# Reshaping a minibinder against a DUF1788 protein, swap by swap

The target was a bacterial DUF1788 domain-containing protein, or possibly one domain of it. Its binding site combined a helical face, where hydrophobic side chains lay among charged ones, with neighbouring loops and short stretches of strand.

Target sequence: MSKIDLLLQNYHKHVRTPWQTDAAAMQRVWFCIYDPHDELNLRTKLEEFELATLQSSKKWTQYDLTDSFAEWLSGHKYAEQYFKNPSLLNTILADYKSYLVNIISQQIKESQADGNTVLALYGVGSLFGFLKVKELVEKVAPLVPGRLVVFFPGTHENNTYRLLDGYDGWGYLAVPITSEKEL

Starting minibinder: MIEEIIENIREEIKKEAKKYKKDKKKVIKVALKLILDSIWDIAIEDSKHKSPEEPPITRDEFKELRQKVFYEFFDAIYDILKEVPPEEFEEEE

Backbone model:
Amino acid sequence: MSKIDLLLQNYHKHVRTPWQTDAAAMQRVWFCIYDPHDELNLRTKLEEFELATLQSSKKWTQYDLTDSFAEWLSGHKYAEQYFKNPSLLNTILADYKSYLVNIISQQIKESQADGNTVLALYGVGSLFGFLKVKELVEKVAPLVPGRLVVFFPGTHENNTYRLLDGYDGWGYLAVPITSEKEL
Amino acid sequence: MIEEIIENIREEIKKEAKKYKKDKKKVIKVALKLILDSIWDIAIEDSKHKSPEEPPITRDEFKELRQKVFYEFFDAIYDILKEVPPEEFEEEE
Repeated sequence: MSKIDLLLQNYHKHVRTPWQTDAAAMQRVWFCIYDPHDELNLRTKLEEFELATLQSSKKWTQYDLTDSFAEWLSGHKYAEQYFKNPSLLNTILADYKSYLVNIISQQIKESQADGNTVLALYGVGSLFGFLKVKELVEKVAPLVPGRLVVFFPGTHENNTYRLLDGYDGWGYLAVPITSEKEL
Repeated sequence: MIEEIIENIREEIKKEAKKYKKDKKKVIKVALKLILDSIWDIAIEDSKHKSPEEPPITRDEFKELRQKVFYEFFDAIYDILKEVPPEEFEEEE
């Protein structure tokens, strides 16, 4: 049984457990933590995560962040200038974050996500070096009426998420789902 | 070694860009996807040489790698974009 199969089992146990209806936004965030080397296996099994969600009488919508930087910068009116001087990209990363929040907000609206809907974000490895996942999640979580599930390529040890500069500061409120033990 | 990776990516960008010679935005998009995929692959491969308690690559290290790789690809992207016709892109063939 692969690590992703174990992750799926633990996800299924978590999603079928009754959801608290009055939880704060960050308490409704789940991190599905996987080994970055398993990215392809995770991608091939995303439909199984959706099926487990539907079998638990919950709805599913998803957004792939993998190409979001390329989509954003290729449409930027000053894209060629940033190729000449890439250090200037740091001055506009706030605009990139706003772009991400906007397209995710559109996905929430278009899918008609409600209090029984999982919004799954994957491809967050593409944010590494541009934005911390925490920074995006803090803006997105209040917009998600049900549950925000983030597929996070990294490790989790002693309440510490490691991929984006090591200690990302995710504390008690977000729920880690790993492949190591059942809940 | 990064130079060898950059040269292989440069050739792949040229190959893919010819498919989109009518659309400068698509040329830029394809080039960025290939560049970022390669940077991420390097970071993943580097993590095999680190202890489990360390991140695969720090934010500062990745930022430096990203800047270096973008700078190295500047002339390749610009050369491809110069091959895109300056007028409209509906073309004959």

Every structure and binding outcome described here was computed, and none was measured.

The binder used its second and third helices to cover the target's helical patch around F69, L73 and F83 and the loop running from F128 to F130. Each design added a few swaps to the current lead, meaning the best design up to that point, and was judged against it.

## L32N and Y78V

Binder L32, on helix 2, rested against target A70, L73 and F83, while Y78, on helix 3, touched target K84. Honestly, the L32N and Y78V mutant looked like a large step backward in the predictions. It could not be placed reliably on the target, so its contacts were unknown. Burying a polar asparagine in a greasy patch was a plausible cause, although the tyrosine swap may have contributed. The starting design remained the lead.

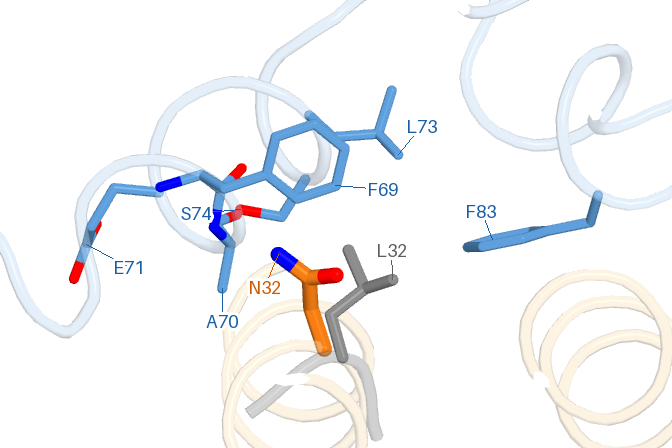
L32N overlaid on the earlier design's pose, with the old side chain gray, the new one orange and target residues including A70, L73 and F83 blue. Dashes in these pictures mark polar contacts in a single prediction; the text goes by what most predictions agree on, which may be fewer bonds.

## T58L and D75L

On binder helix 3, T58 only grazed target F128 and D165, and D75 had no consistent partner. T58L with D75L likely made a tighter binder, according to the modelling. L75 now lay against target K84 and P86, whereas L58 made no lasting contact. Elsewhere, binder A43 reached target F128 and binder F74 reached target F69. The extra nonpolar surface at position 75 offered the simplest explanation, though neither swap was tried alone. Both were carried forward.

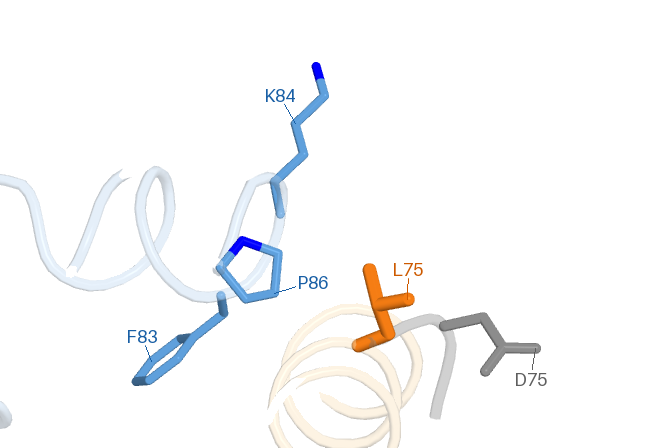
D75L beside target F83, K84 and P86, with the old binder overlaid on the new pose.

## K29N and L32I

On binder helix 2, K29 touched target A70 and formed a salt bridge with target E71, one turn from L32 on the hydrophobic patch. Predicted affinity after K29N and L32I stood below that of the current lead. N29 hydrogen-bonded to target E71 and S74, and I32 met target F69 but no longer F83. Isoleucine branches closer to the backbone than leucine and may have fitted less well, but the lysine swap could not be ruled out.

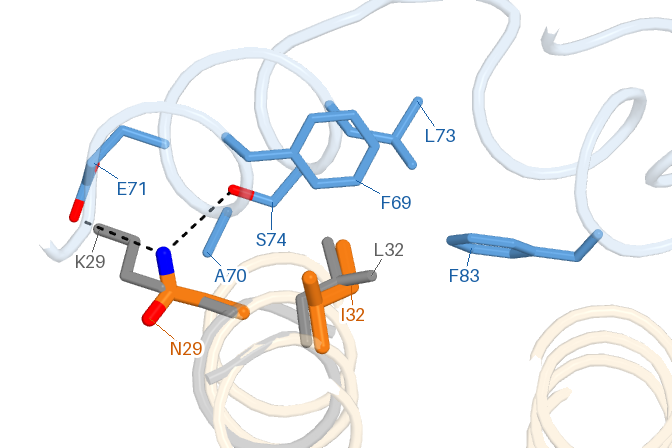
L32I and K29N with target F69, A70, E71, L73, S74 and F83.

## P56V, L58Y and F74L

Early in binder helix 3, P56 brushed target D165 and L58 had no regular partner. Further along, F74 spread across target F69, L73, F83, P86 and L89. The computed binding verdict on P56V, L58Y and F74L was steady, so the lead stayed. V56 touched target R162, Y58 found no partner, and L74 kept only target F83 and P86. Binder F70 moved against target F69 and binder Y71 hydrogen-bonded to target N90, perhaps offsetting the missing ring.

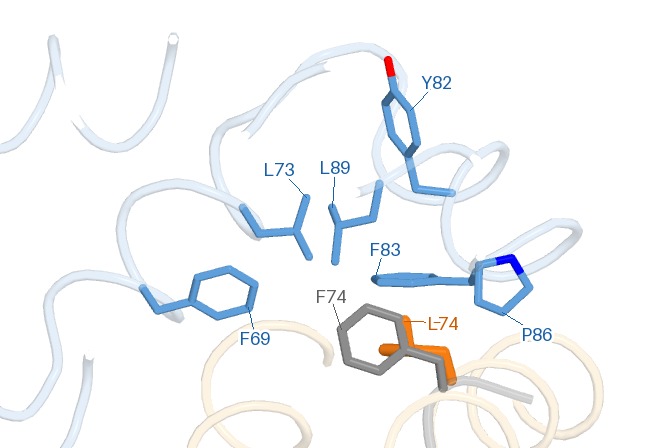
F74L among target F69, L73, F83, P86 and L89.

## I44V and F74L

Binder I44, on helix 2, touched target loop residue H37, and binder F74 sat in the helical patch. Introduced together, I44V and F74L were a neutral change for predicted binding and were not kept. V44 contacted target P36 and H37, while L74 again held only target F83 and P86. Binder F70 picked up target F69 and L89, and the bond from binder Y71 to target N90 reappeared, suggesting that neighbours could cover for a smaller hydrophobic residue.

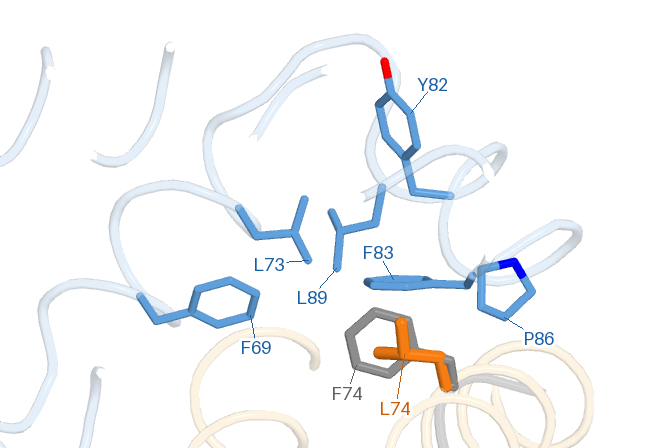
F74L facing target F69, Y82, F83, P86 and L89.

## I44L and L81E

These swaps lay far apart, with binder I44 against target H37 and binder L81, on helix 3, against target E80 and F83. If tested, I44L with L81E would be expected to come out behind the current lead. L44 touched target P36 and H37, but E81 made no stable contact, and the binder shifted on the target. A carboxylate near target E80 may have been repelled, besides giving up leucine's packing.

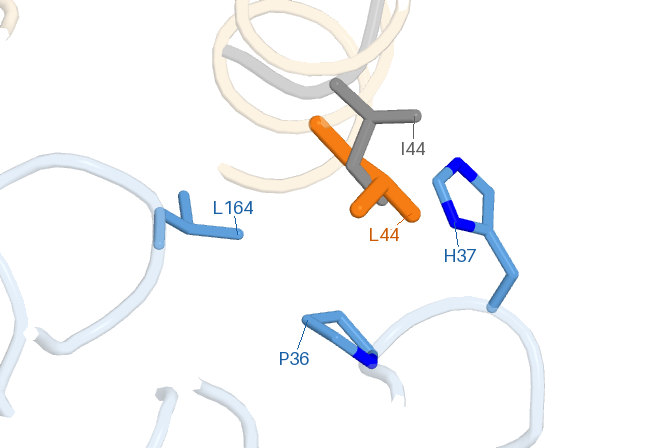
I44L near target P36, H37 and L164.

## L32A and Y71I

Binder L32 leaned on target A70, L73 and F83, and Y71, on helix 3, covered target P86 and S87. Honestly, the modelled L32A and Y71I mutant looked like a step backward. A32 reached only target F69 and A70, and I71 retained just target P86. Alanine was probably too short to fill leucine's space, although both swaps removed bulk from the interface.

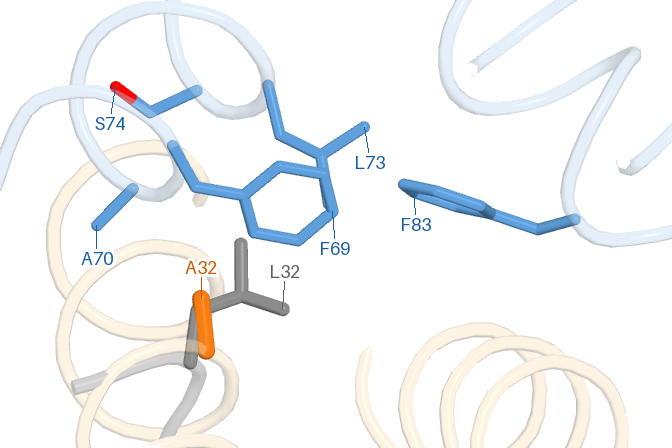
L32A opposite target F69, A70, L73 and F83.

## I44V and I57K

Binder I44 contacted target H37, and I57, early in helix 3, rested on target D165. I44V with I57K was predicted to make the binder neither tighter nor looser, leaving the lead in place. V44 touched target H37 and L164, while K57 formed no lasting contact, even with D165. Placing a positive charge near an acidic residue did not guarantee a salt bridge.

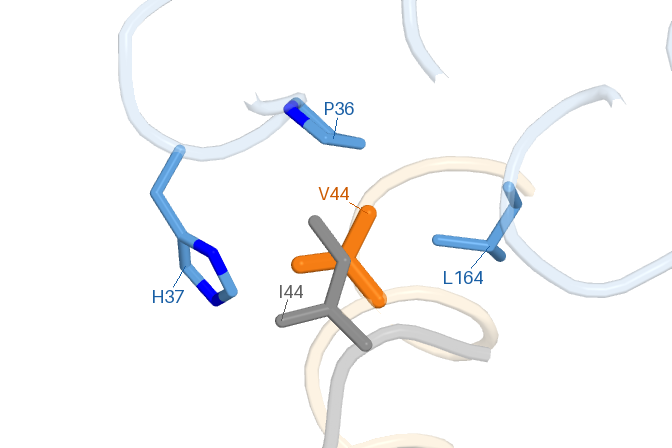
I44V alongside target P36, H37 and L164.

## F74Q and I77V

Binder F74 occupied the middle of the helical patch, and I77, a turn later, touched target F83. Computed affinity after F74Q and I77V stood far below that of the current lead. No dependable binding arrangement emerged. A polar amide probably suited these nonpolar surroundings poorly, and shortening residue 77 may have added to the cost.

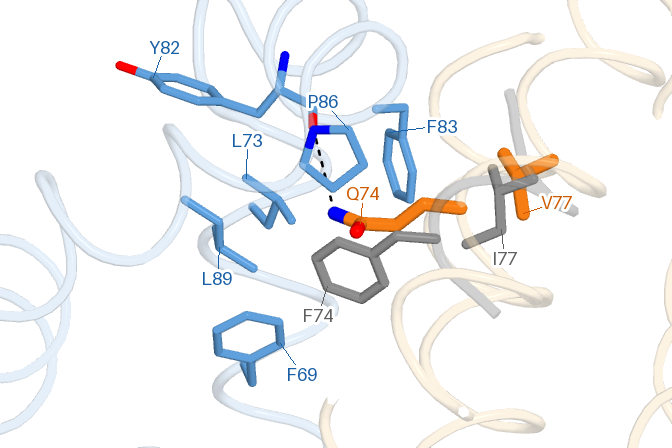
F74Q and I77V with target F69, L73, F83, P86 and L89.

## V30E and Y71E

Binder V30, on helix 2, had no regular target contact, while binder Y71 lay over target P86 and S87. The predicted verdict on V30E and Y71E was improved binding, and both swaps were adopted. E30 still had no partner, and the binder's new E71 touched only target P86. The contacts did not explain the gain.

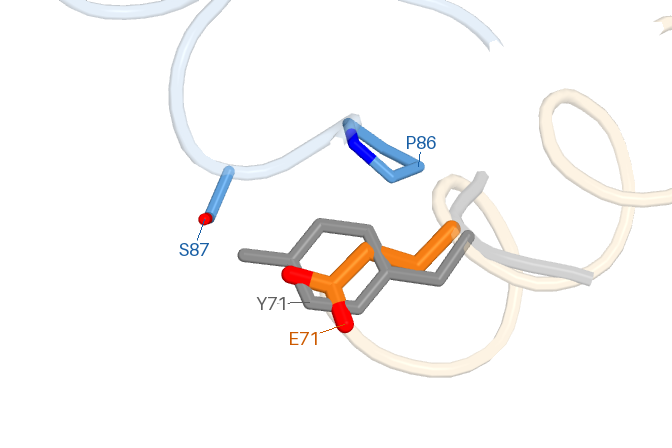
Y71E next to target P86 and S87.

## F62Q, R66H and I77L

Along binder helix 3, F62 lacked a consistent partner, R66 skimmed target F128 and G129, and I77 met target F83. Introduced together, F62Q, R66H and I77L were an improvement for modelled binding, and all three entered the lead. Q62 touched target F128 and hydrogen-bonded to target D165. H66 lay along target F128, G129 and F130, with a hydrogen bond to the F128 backbone, while L77 stayed on target F83. The new polar links to the loops plausibly helped, though no swap could be credited alone.

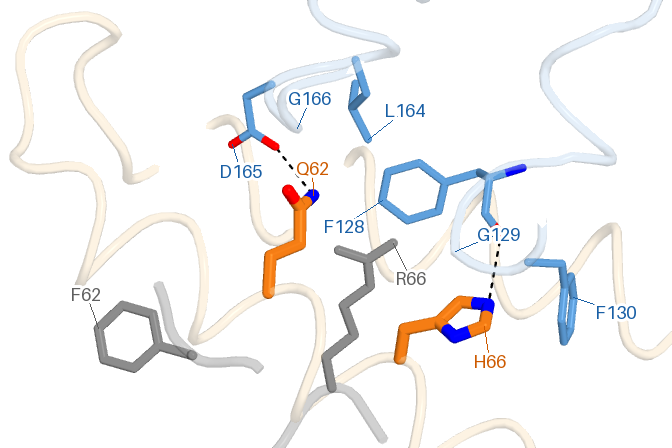
R66H and F62Q with target F128, G129, F130 and D165.

## I28M, R59Y and F70N

Binder I28, on helix 2, touched target S74 and F83. On helix 3, R59 had no regular partner and F70 spanned target P86, L89 and F130. If tested, this design would be expected to fall behind the current lead. M28 kept the same partners and Y59 reached target K132 and Y167, but N70 held only target F130. A polar side chain among hydrophobic neighbours was the likeliest liability, although the swaps were not separated.

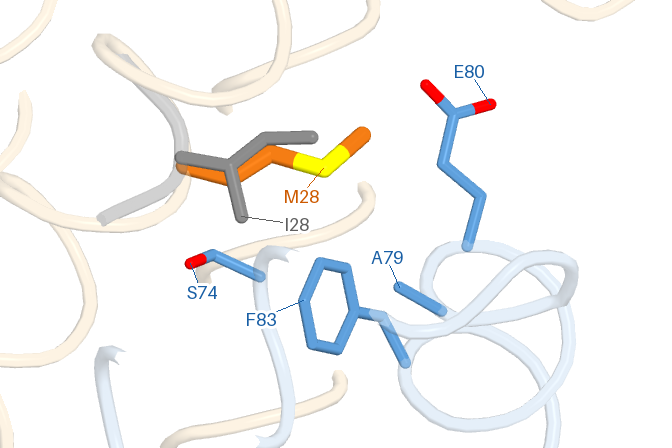
I28M near target S74, A79, E80 and F83.

## L32V, A43K and I44V

On binder helix 2, L32 contacted target A70, L73, S74 and F83, A43 met target F128, and I44 touched target P36, H37 and L164. Honestly, the predictions made this triple mutant look like a step backward. V32 gained target F69 but lost L73 and S74, K43 lay against target F128 and L164, and V44 kept only target H37, adding a backbone hydrogen bond. Since I44V had appeared in neutral designs, suspicion fell on the shorter residue 32 or the long, charged residue 43.

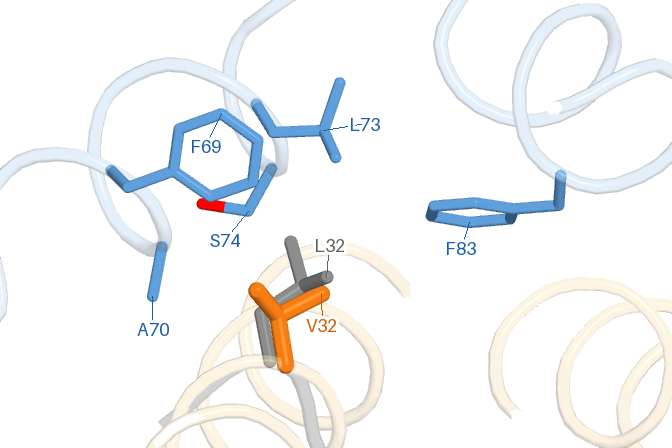
L32V facing target F69, A70, L73, S74 and F83.

## F70Y and F74Y

Binder F70 rested on target P86, L89 and F130, next to binder F74 in the helical patch. Each swap added only a hydroxyl group. F70Y with F74Y was predicted to make a far looser binder than the current lead. Y70 retained just target F130, and Y74 lost target L73. These modest contact changes hardly accounted for so large a drop, but burying hydroxyls without hydrogen-bond partners might have.

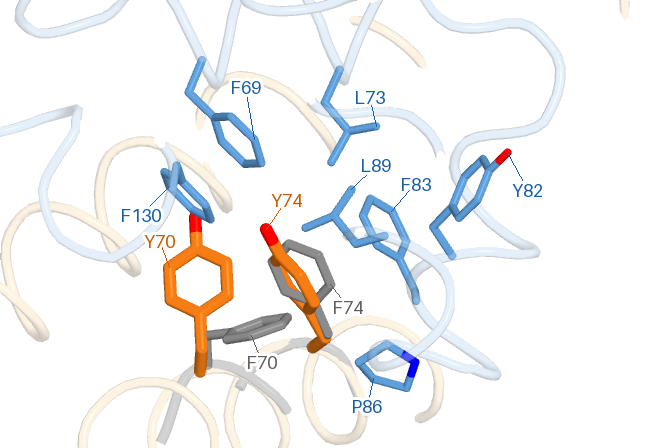
F74Y and F70Y among target F69, L73, F83, P86, L89 and F130.

## K25N and R59F

Binder K25, on helix 2, touched target S74, while binder R59 had no lasting contact. Modelled affinity after K25N and R59F stood level with that of the current lead, and neither swap was kept. N25 only grazed target S74, F59 reached target L131 and K132, and the backbones of binder I57 and target D165 formed a hydrogen bond. These additions may have been too peripheral to matter.

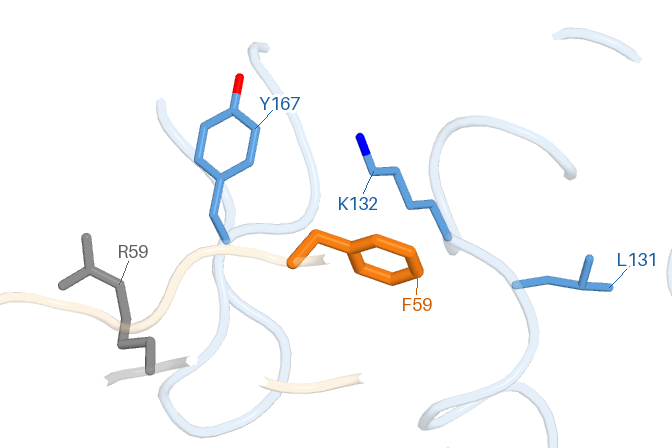
R59F beside target L131, K132 and Y167, with the old binder overlaid on the new pose.

## K29L and F70L

Binder K29 lay along target A70, E71 and S74, by now without its salt bridge, and binder F70 touched target P86, L89 and F130. The computed verdict on K29L and F70L was steady binding, so the lead was unchanged. L29 kept the same partners, while L70 held only target F130. Asparagine had lost the same contacts in a design that fared worse, hinting that nonpolar character mattered more than reach at position 70.

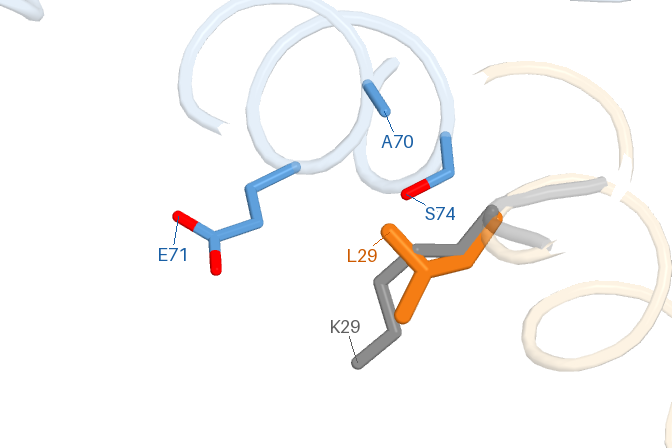
K29L against target A70, E71 and S74.

## F74L and L81F

Binder F74 covered target F69, L73, F83, P86 and L89, and binder L81 touched target E80 and F83. Introduced into this binder, F74L and L81F were a setback for predicted binding. L74 again kept only target F83 and P86, F81 found no stable partner, and binder L32 lost target S74 and F83. Earlier tolerance of F74L pointed toward a poor fit for the ring at position 81, although the lead had since lost Y71, which may have compensated before.

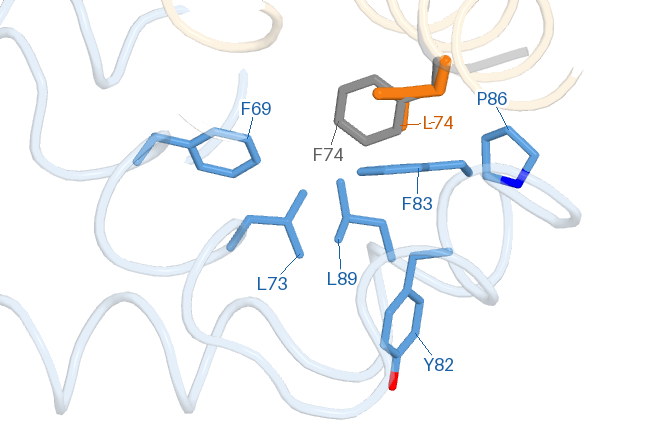
F74L with target F69, L73, Y82, F83, P86 and L89.

## The resulting binder

The best design was the lead that emerged from F62Q, R66H and I77L, which also carried T58L, D75L, V30E and Y71E. It was predicted to bind far better than the starting minibinder, with a confidently modelled interface.

Final sequence: MIEEIIENIREEIKKEAKKYKKDKKKVIKEALKLILDSIWDIAIEDSKHKSPEEPPILRDEQKELHQKVFEEFFLALYDILKEVPPEEFEEEE

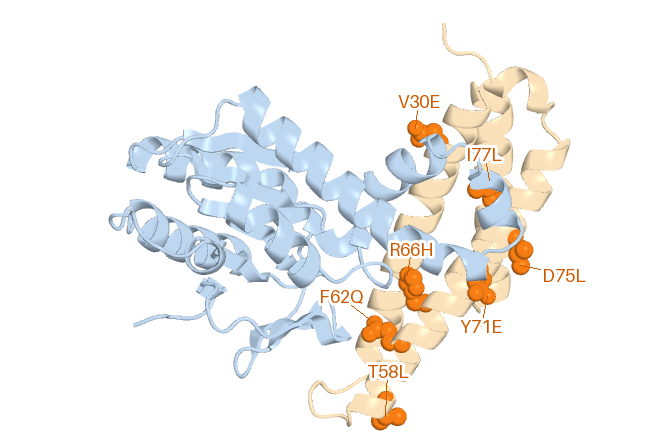
The whole final complex, with the target pale blue, the binder pale orange and side chains that differ from the start as orange spheres.

## What this target wanted from a binder

The predictions favored a hydrophobic core of binder L32, F70 and F74 over the target's helical patch and F130. Every design that replaced leucine at 32 fared worse. Positions 70 and 74 accepted leucine in some combinations, but designs placing amides or tyrosines there lost ground. Leucines at binder positions 75, 77 and 81 extended this surface around target F83 and P86.

Toward the target's loops, the models favored the combination containing binder Q62 and H66, whose polar side chains bonded to target D165 and the F128 backbone. Binder L36 and W40 also lay against the F128 to F130 loop but were never varied. Because swaps always came in groups, each preference remained an inference. On that basis, the things to avoid were polar groups in the core, shorter or beta-branched residues at 32, and an acid or a bulky ring at 81.